# Substitutions in a minibinder against a Pseudochrobactrum thioredoxin family protein

The starting design is an 83-residue helical minibinder that rests mainly its fourth helix against a thioredoxin family protein from Pseudochrobactrum.

Target: MTHITRLNVDSFSGSMQNLQSAEGFAMIYFSATWCQPCKKMLPVFQKFVQEMAQSDIFFGEVDVAEAPTIVQSYGIRSVPSIAVFKHGQLIKIIAGEMSLARLKEQLPRSFLL

Starting binder: GPEAEREAAKRRMAEMLSKEPKEVRDAVDDVIRRMGLKDESDLFDAIMDQISPKDAVSMLEFQLKYGTIEGLASQMEAIILGQ

The two are predicted to dock like this:
């Protein structure tokens, strides 16, 4: 819970700039209040964040209704989606509701150490 | 009031769909038929029986602007079915 930062248009750029200078890995969860599969995927994402508590990964969340410019800029076409960043650059979008095991399979080995 | 908010949302959603290409409008018509609904107004009511008028408009805005035709249809169905 305390490891997931809620982002809006104003805070998103600042967070990504800081990541470029430090560790470079981030996962940003995109959701919407009307999204029923998001209700099932949120605990999966939260569990992953808890398992990565010792990592230097930045974890954020965005409500797509509150951040249309972010949605457009990163090509988010569905919710739930997780955008994965390295050195402030988008490297992958993981779309859809899935199990924790399948989420981990989507990530490169170097991301998980 | 609440009834006026619902009716305003229905008018806005209808306006948004009226501007869409035939492929999008056909996909919405297919959802209407598959869900056993009479028309577009019943579709919006079925959606708003499950989520707020604000959320219904927000869902449609997102799906039409950023989503796919398949995503629009599946999200409408998921909302109506409570999934």
């Amino acid at each position: 819970m305390t490891h997931i930062t809620r982002l809006n248009v104003d805070s998103f750029s600042g967070s990504m700039q800081n990541l470029q200078s430090a560790e470079g890995f981030a996962m940003i969860y995109f959701s919407a209040t009307w999204c029923q599969p998001c209700k099932k995927m949120l605990p999966v994402f939260q569990k992953f964040v808890q398992e990565m508590a010792q990592s230097d990964i930045f974890f954020g969340e965005v409500d797509v209704a509150e951040a249309p410019t972010i949605v457009q800029s990163y090509g988010i076409r569905s919710v739930p989606s997780i955008a994965v960043f390295k050195h402030g650059q988008l490297i992958k979008i993981i779309a859809g509701e899935m199990s924790l095991a399948r989420l981990k399979e989507q990530l490169p080995r170097s991301f998980l150490l | 009031g609440p009834e006026a908010e619902r009716e305003a949302a229905k008018r806005r959603m209808a306006e948004m769909l009226s501007k869409e290409p035939k492929e999008v409008r056909d996909a919405v018509d297919d959802v209407i038929r598959r869900m056993g609904l009479k028309d577009e107004s019943d579709l919006f009511d079925a959606i708003m029986d499950q989520i707020s008028p604000k959320d219904a408009v927000s869902m449609l805005e997102f799906q039409l602007k950023y989503g796919t035709i398949e995503g629009l249809a599946s999200q409408m169905e998921a909302i109506i079915l409570g999934q």

Every structure and change in binding described here is computed, and none is confirmed by measurement.

The binder's Asp55, Met59, Phe62 and Gln75 gather around the target's loop residue Trp34. Asp55 also hydrogen-bonds to target Thr33, while Phe62 reaches target Val64, Arg77 and Ser78. The binder's Tyr66 lies against target Val71 and Gln72 and hydrogen-bonds to target Pro68 and Arg77. Each mutant is made from and compared with the baseline, the best design so far.

## Phe62 to Gln, Gln83 to Tyr

How do Phe62 to Gln and Gln83 to Tyr affect predicted recognition of the target? It suffers greatly, and the mutant cannot be placed reliably. Binder Gln83 only grazes the target, so the likelier cause is the loss of Phe62, whose ring a polar amide would poorly replace between target Trp34 and Val64.

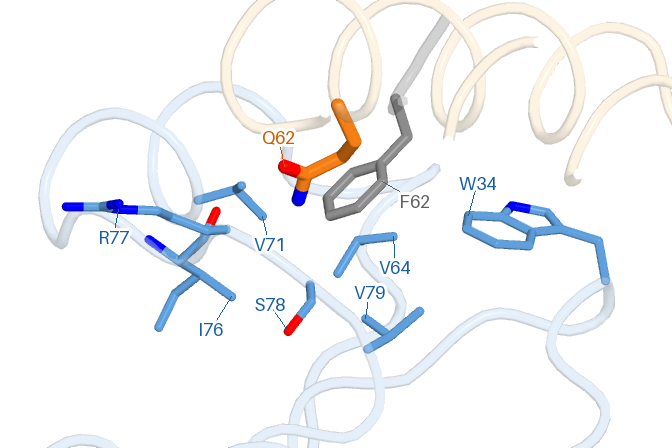
Phe62 to Gln near target Trp34, Val64 and Arg77, with the old side chain gray, the new one orange and target residues blue. Each close-up shows one of several predicted models, with close polar atoms joined by dashes; a bond that most other predictions lack is treated as absent in the text.

## Ser58 to Tyr, Ile79 to Lys

Are Ser58 to Tyr and Ile79 to Lys expected to increase affinity? No; a large decrease is expected, with no dependable binding arrangement. Both original residues just brush target Trp34. Added bulk or charge may crowd that ring or disturb the binder's helices.

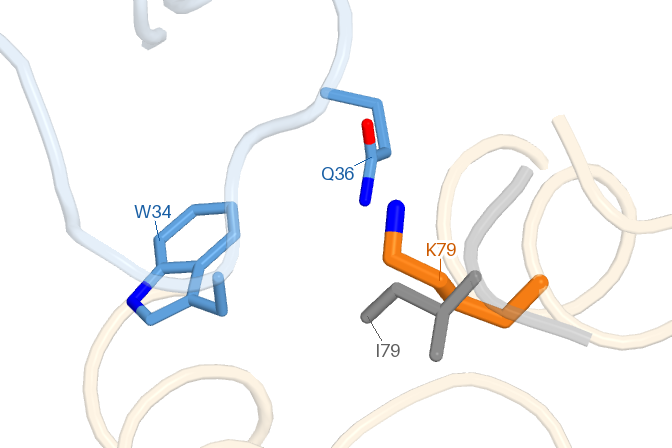
Ile79 to Lys beside target Trp34 and Gln36.

## Phe62 to Val, Tyr66 to Val

Do Phe62 to Val and Tyr66 to Val favour or disfavour modelled binding? They strongly disfavour it, leaving the complex uncertain. Short, branched valines probably cannot cover the target surface from Trp34 to Gln72 as the aromatic rings do.

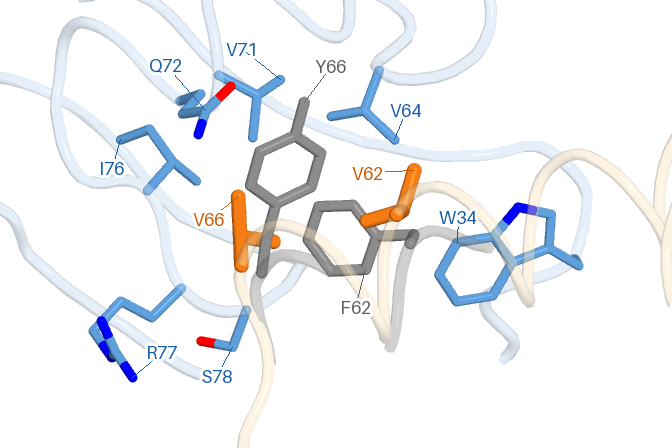
Phe62 to Val and Tyr66 to Val facing target Trp34, Val64, Val71 and Gln72.

## Met48 to Leu

Does the Met48 to Leu mutant retain less predicted affinity than the baseline? No, it holds more, and becomes the baseline. Neither side chain, in the binder's third helix, makes lasting contact with the target, so contacts here do not explain the gain.

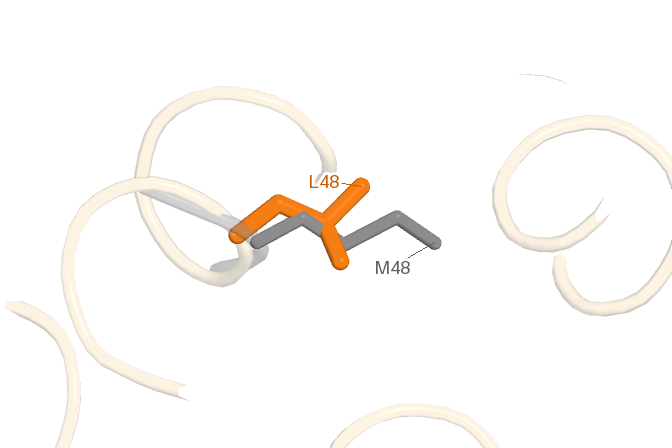
Met48 to Leu, with no target residue near enough to draw.

## Asp55 to Tyr, Gln63 to Val

What do Asp55 to Tyr and Gln63 to Val do to predicted recognition? It falls sharply, and no trustworthy placement emerges. Binder Gln63 only skims target Trp34 and Arg77, whereas Asp55 hydrogen-bonds to target Thr33, a role that a bulky ring may be unable to fill.

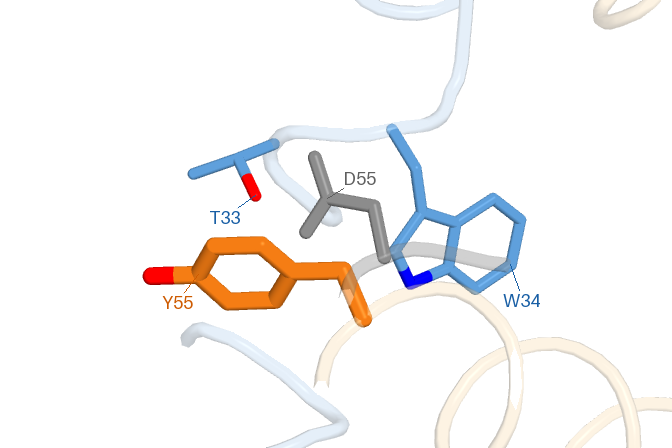
Asp55 to Tyr beside target Thr33 and Trp34.

## Ile51 to Ala, Asp55 to Leu, Ile79 to Val

Should we expect these three substitutions to raise affinity? No; a steep drop is expected, with the binder's position unresolved. Leucine's side chain cannot hydrogen-bond to target Thr33. Both isoleucines lie at the fringe of target Trp34 and Gln36, and trimming them may contribute.

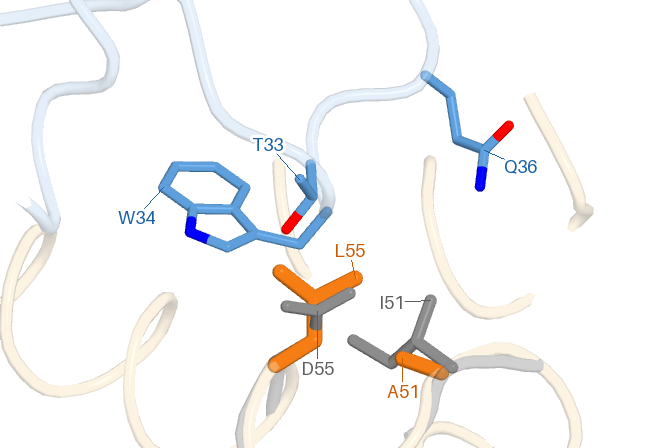
Asp55 to Leu and Ile51 to Ala, overlaid on the earlier design's pose, near target Thr33, Trp34 and Gln36.

## Ala78 to Val

Does Ala78 to Val help or hinder computed binding? It hinders it. This fifth-helix position trades a faint contact with target Gln36 for one with Pro37. Meanwhile, binder Gln75 loses the hydrogen bond it makes in the baseline to the backbone of target Val79, which may explain the decline.

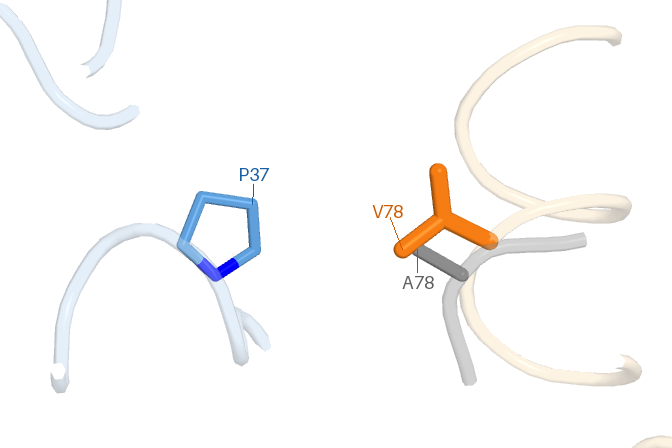
Ala78 to Val next to target Pro37.

## Phe62 to Trp, Ala78 to His

With Phe62 to Trp and Ala78 to His, is less affinity predicted? No, more, and both substitutions enter the baseline. Trp62 keeps the phenylalanine's contacts, reaches target Val71 and hydrogen-bonds to the backbone of target Val64. His78 settles against target Pro37, plausibly a good partner for a flat ring.

Elsewhere, binder Ser58 gains a hydrogen bond to target Trp34, binder Gln63 leans on that same ring, and the backbone of binder Gly67 bonds to target Arg77. Neither substitution can take sole credit.

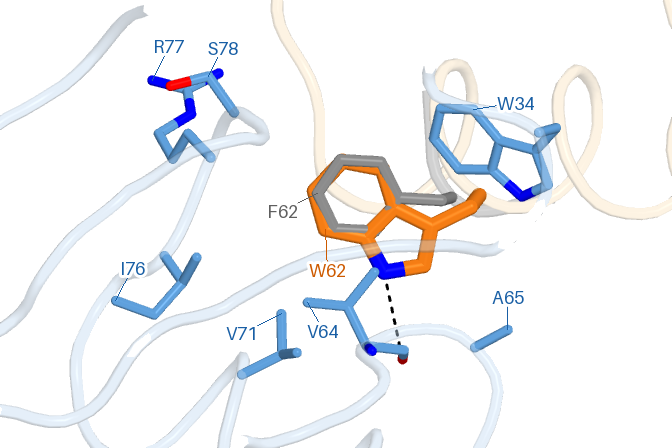
Phe62 to Trp among target Trp34, Val64, Val71 and Arg77.

## Met59 to Ile

How does predicted recognition respond to Met59 to Ile? It suffers badly, and the docking becomes unreliable. Flexible, unbranched methionine lies against target Trp34. Isoleucine is also hydrophobic but branches near the backbone, suggesting that shape matters here.

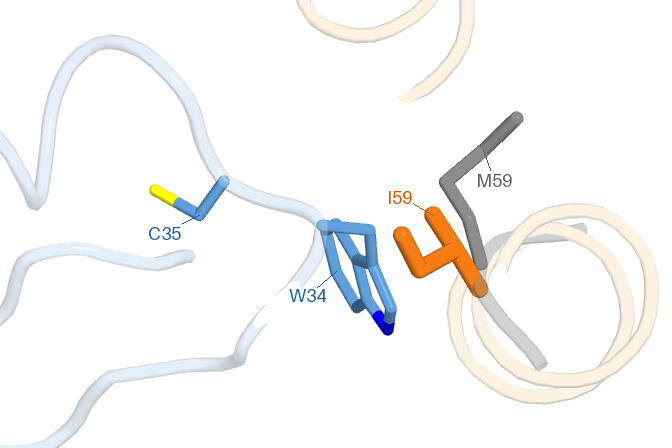
Met59 to Ile, overlaid on the earlier design's pose, by target Trp34 and Cys35.

## Met59 to Gln, Thr68 to Val, Gln75 to Glu

Is this trio expected to strengthen binding? No; a large loss is expected, without a credible complex. Polar glutamine may suit target Trp34 less well than methionine. However, the binder's loop residue Thr68 rests on target Arg77 and its Gln75 bonds to target Val79, so the causes cannot be separated.

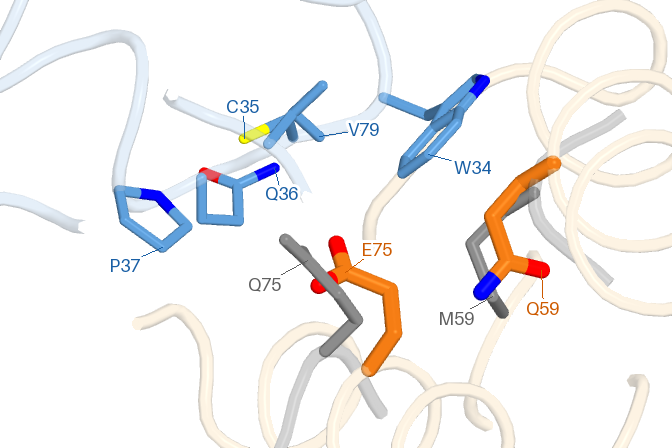
Gln75 to Glu and Met59 to Gln around target Trp34, Cys35 and Val79.

## Asp55 to Glu, Gln75 to Glu, Gln83 to Asn

Do these substitutions favour or disfavour predicted binding? They do neither, and the baseline stays. Glu55 preserves the hydrogen bond to target Thr33 but loses contact with Trp34. Glu75 stays against target Trp34, adds Cys35, and bonds to the backbone of target Gln36 instead of Val79. Asn83 remains peripheral. Losses and gains may cancel.

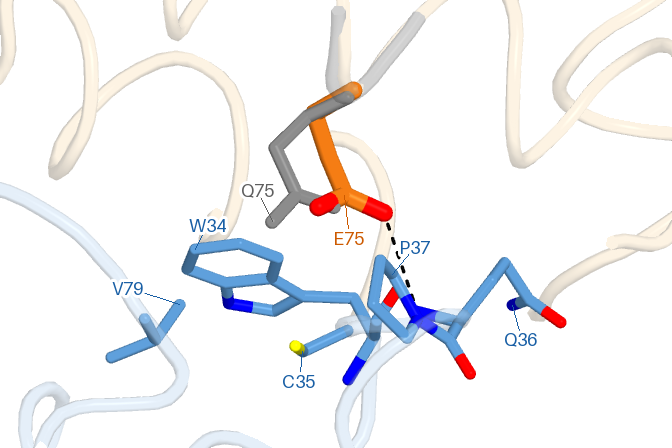
Gln75 to Glu near target Trp34, Cys35, Gln36 and Val79.

## Phe44 to Asp, Val57 to Ile, Trp62 to Phe

Does this mutant retain less computed affinity than the baseline? No, it holds more, and all three substitutions carry forward. Phe62 gives up the hydrogen bond to target Val64 but touches the same residues as tryptophan, so that bond appears dispensable. Binder positions 44 and 57 have no persistent target contact, leaving the gain unexplained.

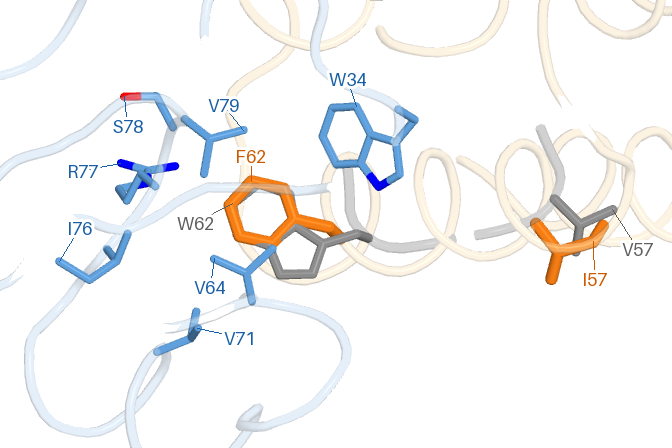
Trp62 to Phe and Val57 to Ile, with target Trp34, Val64, Val71 and Arg77.

## Asp55 to His, Met59 to Arg, Phe62 to Leu

What happens to predicted recognition with these substitutions? It deteriorates greatly, and the binder finds no convincing position. All three original residues touch target Trp34. Losing a carboxylate and an aromatic ring while adding a positive charge probably disrupts that cluster.

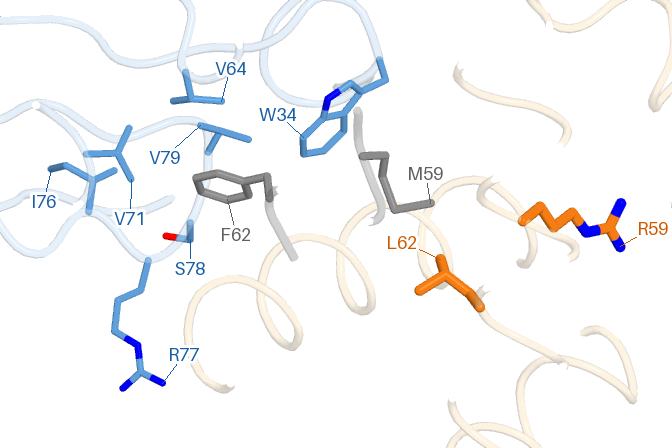
Phe62 to Leu and Met59 to Arg, overlaid on the earlier design's pose, near target Trp34, Val64 and Arg77.

## Ile79 to Val

Is Ile79 to Val expected to increase affinity? No; a decrease is expected. Both side chains only graze target Trp34, so the contacts offer no explanation. Isoleucine's extra carbon may help support the binder's helices.

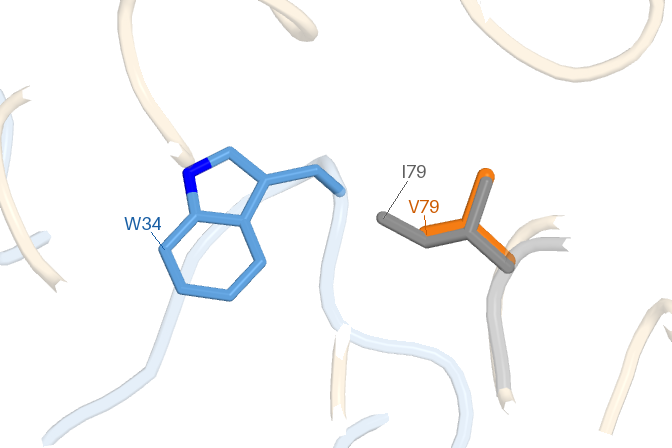
Ile79 to Val beside target Trp34.

## Asp55 to Asn, Gln83 to Val

Do Asp55 to Asn and Gln83 to Val aid or impair modelled binding? They impair it severely, leaving the arrangement in doubt. Binder Gln83 is marginal to the interface. Asparagine matches aspartate's size but is neutral, hinting that the bond to target Thr33 benefits from a carboxylate, though the pair does not isolate this.

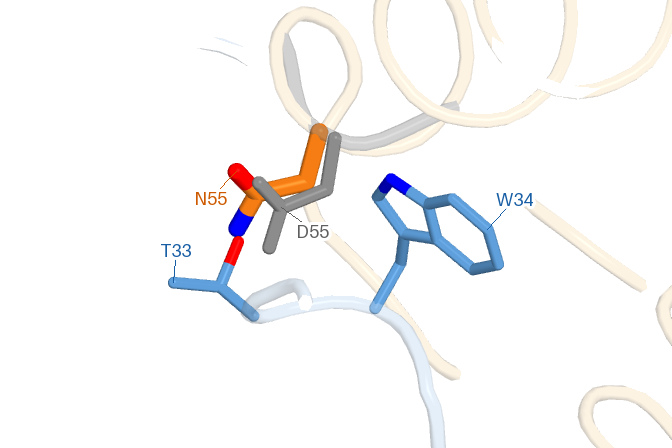
Asp55 to Asn near target Thr33 and Trp34.

## Asp55 to Tyr

Does Asp55 to Tyr alone leave less predicted affinity than the baseline has? Yes, far less. Tyrosine touches target Thr33 but loses both the hydrogen bond and the contact with Trp34. This substitution could therefore account for the earlier loss alongside Gln63 to Val.

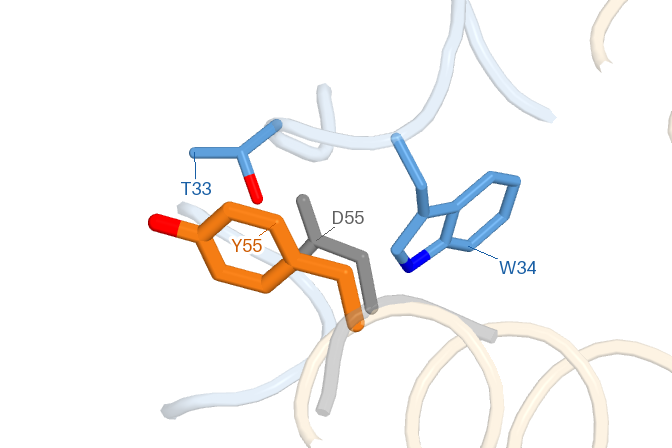
Asp55 to Tyr with target Thr33 and Trp34.

## Asp55 to Glu, Phe62 to Val

How do Asp55 to Glu and Phe62 to Val alter predicted recognition? It suffers heavily. Glu55 keeps aspartate's contacts, while Val62 still meets target Trp34 and Val64 but loses Val71, Arg77 and Ser78. A new contact between binder Tyr66 and target Pro68 does not compensate. Since Glu55 is tolerated in an earlier mutant, the missing ring is the likelier cause.

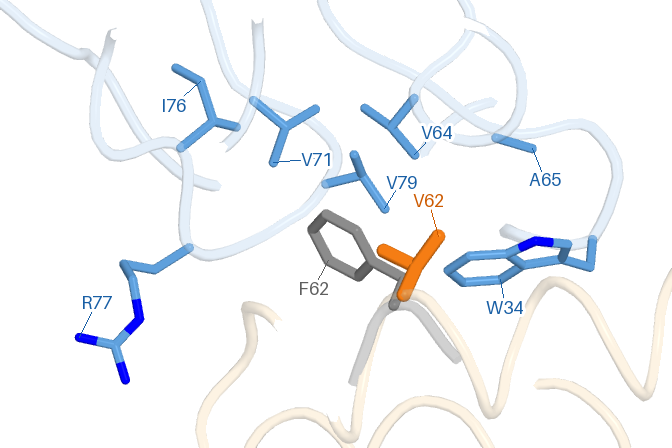
Phe62 to Val facing target Trp34, Val64, Val71 and Arg77.

## What this target wants from a binder

The best design carries Phe44 to Asp, Met48 to Leu, Val57 to Ile and Ala78 to His. Its interface is modelled with confidence, and it is predicted to bind far better than the starting design.

Final binder: GPEAEREAAKRRMAEMLSKEPKEVRDAVDDVIRRMGLKDESDLDDAILDQISPKDAISMLEFQLKYGTIEGLASQMEHIILGQ

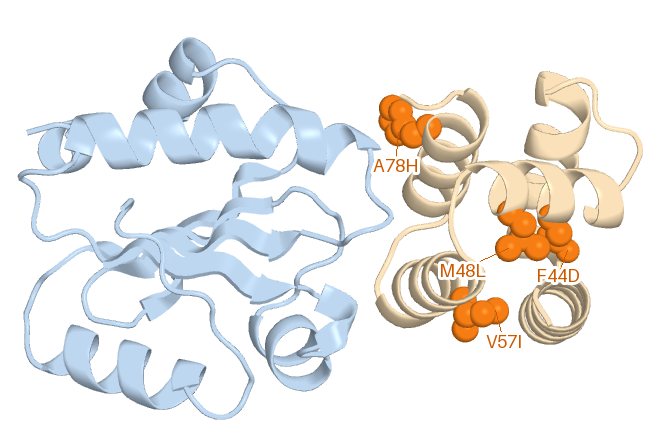
The final complex, with the target pale blue, the binder pale orange and side chains that differ from the start as orange spheres.

The predictions favour surrounding target Trp34. On the binder, that means a carboxylate at 55 to bond with target Thr33, methionine at 59, and an aromatic ring at 62 that extends to target Val71 and Arg77. Binder Ser58, Gln63 and Gln75 complete the cluster. At the edges, the best design sets Tyr66 against target Val71 and Gln72, the backbones of Tyr66 and Gly67 against target Arg77, and His78 against target Gln36 and Pro37.

Single substitutions argue against tyrosine at binder position 55, isoleucine at 59, and valine at 78 or 79. Combined ones also caution against losing the acid at 55 or the ring at 62. Positions away from the target deserve attention too, as the predicted gain from Met48 to Leu shows.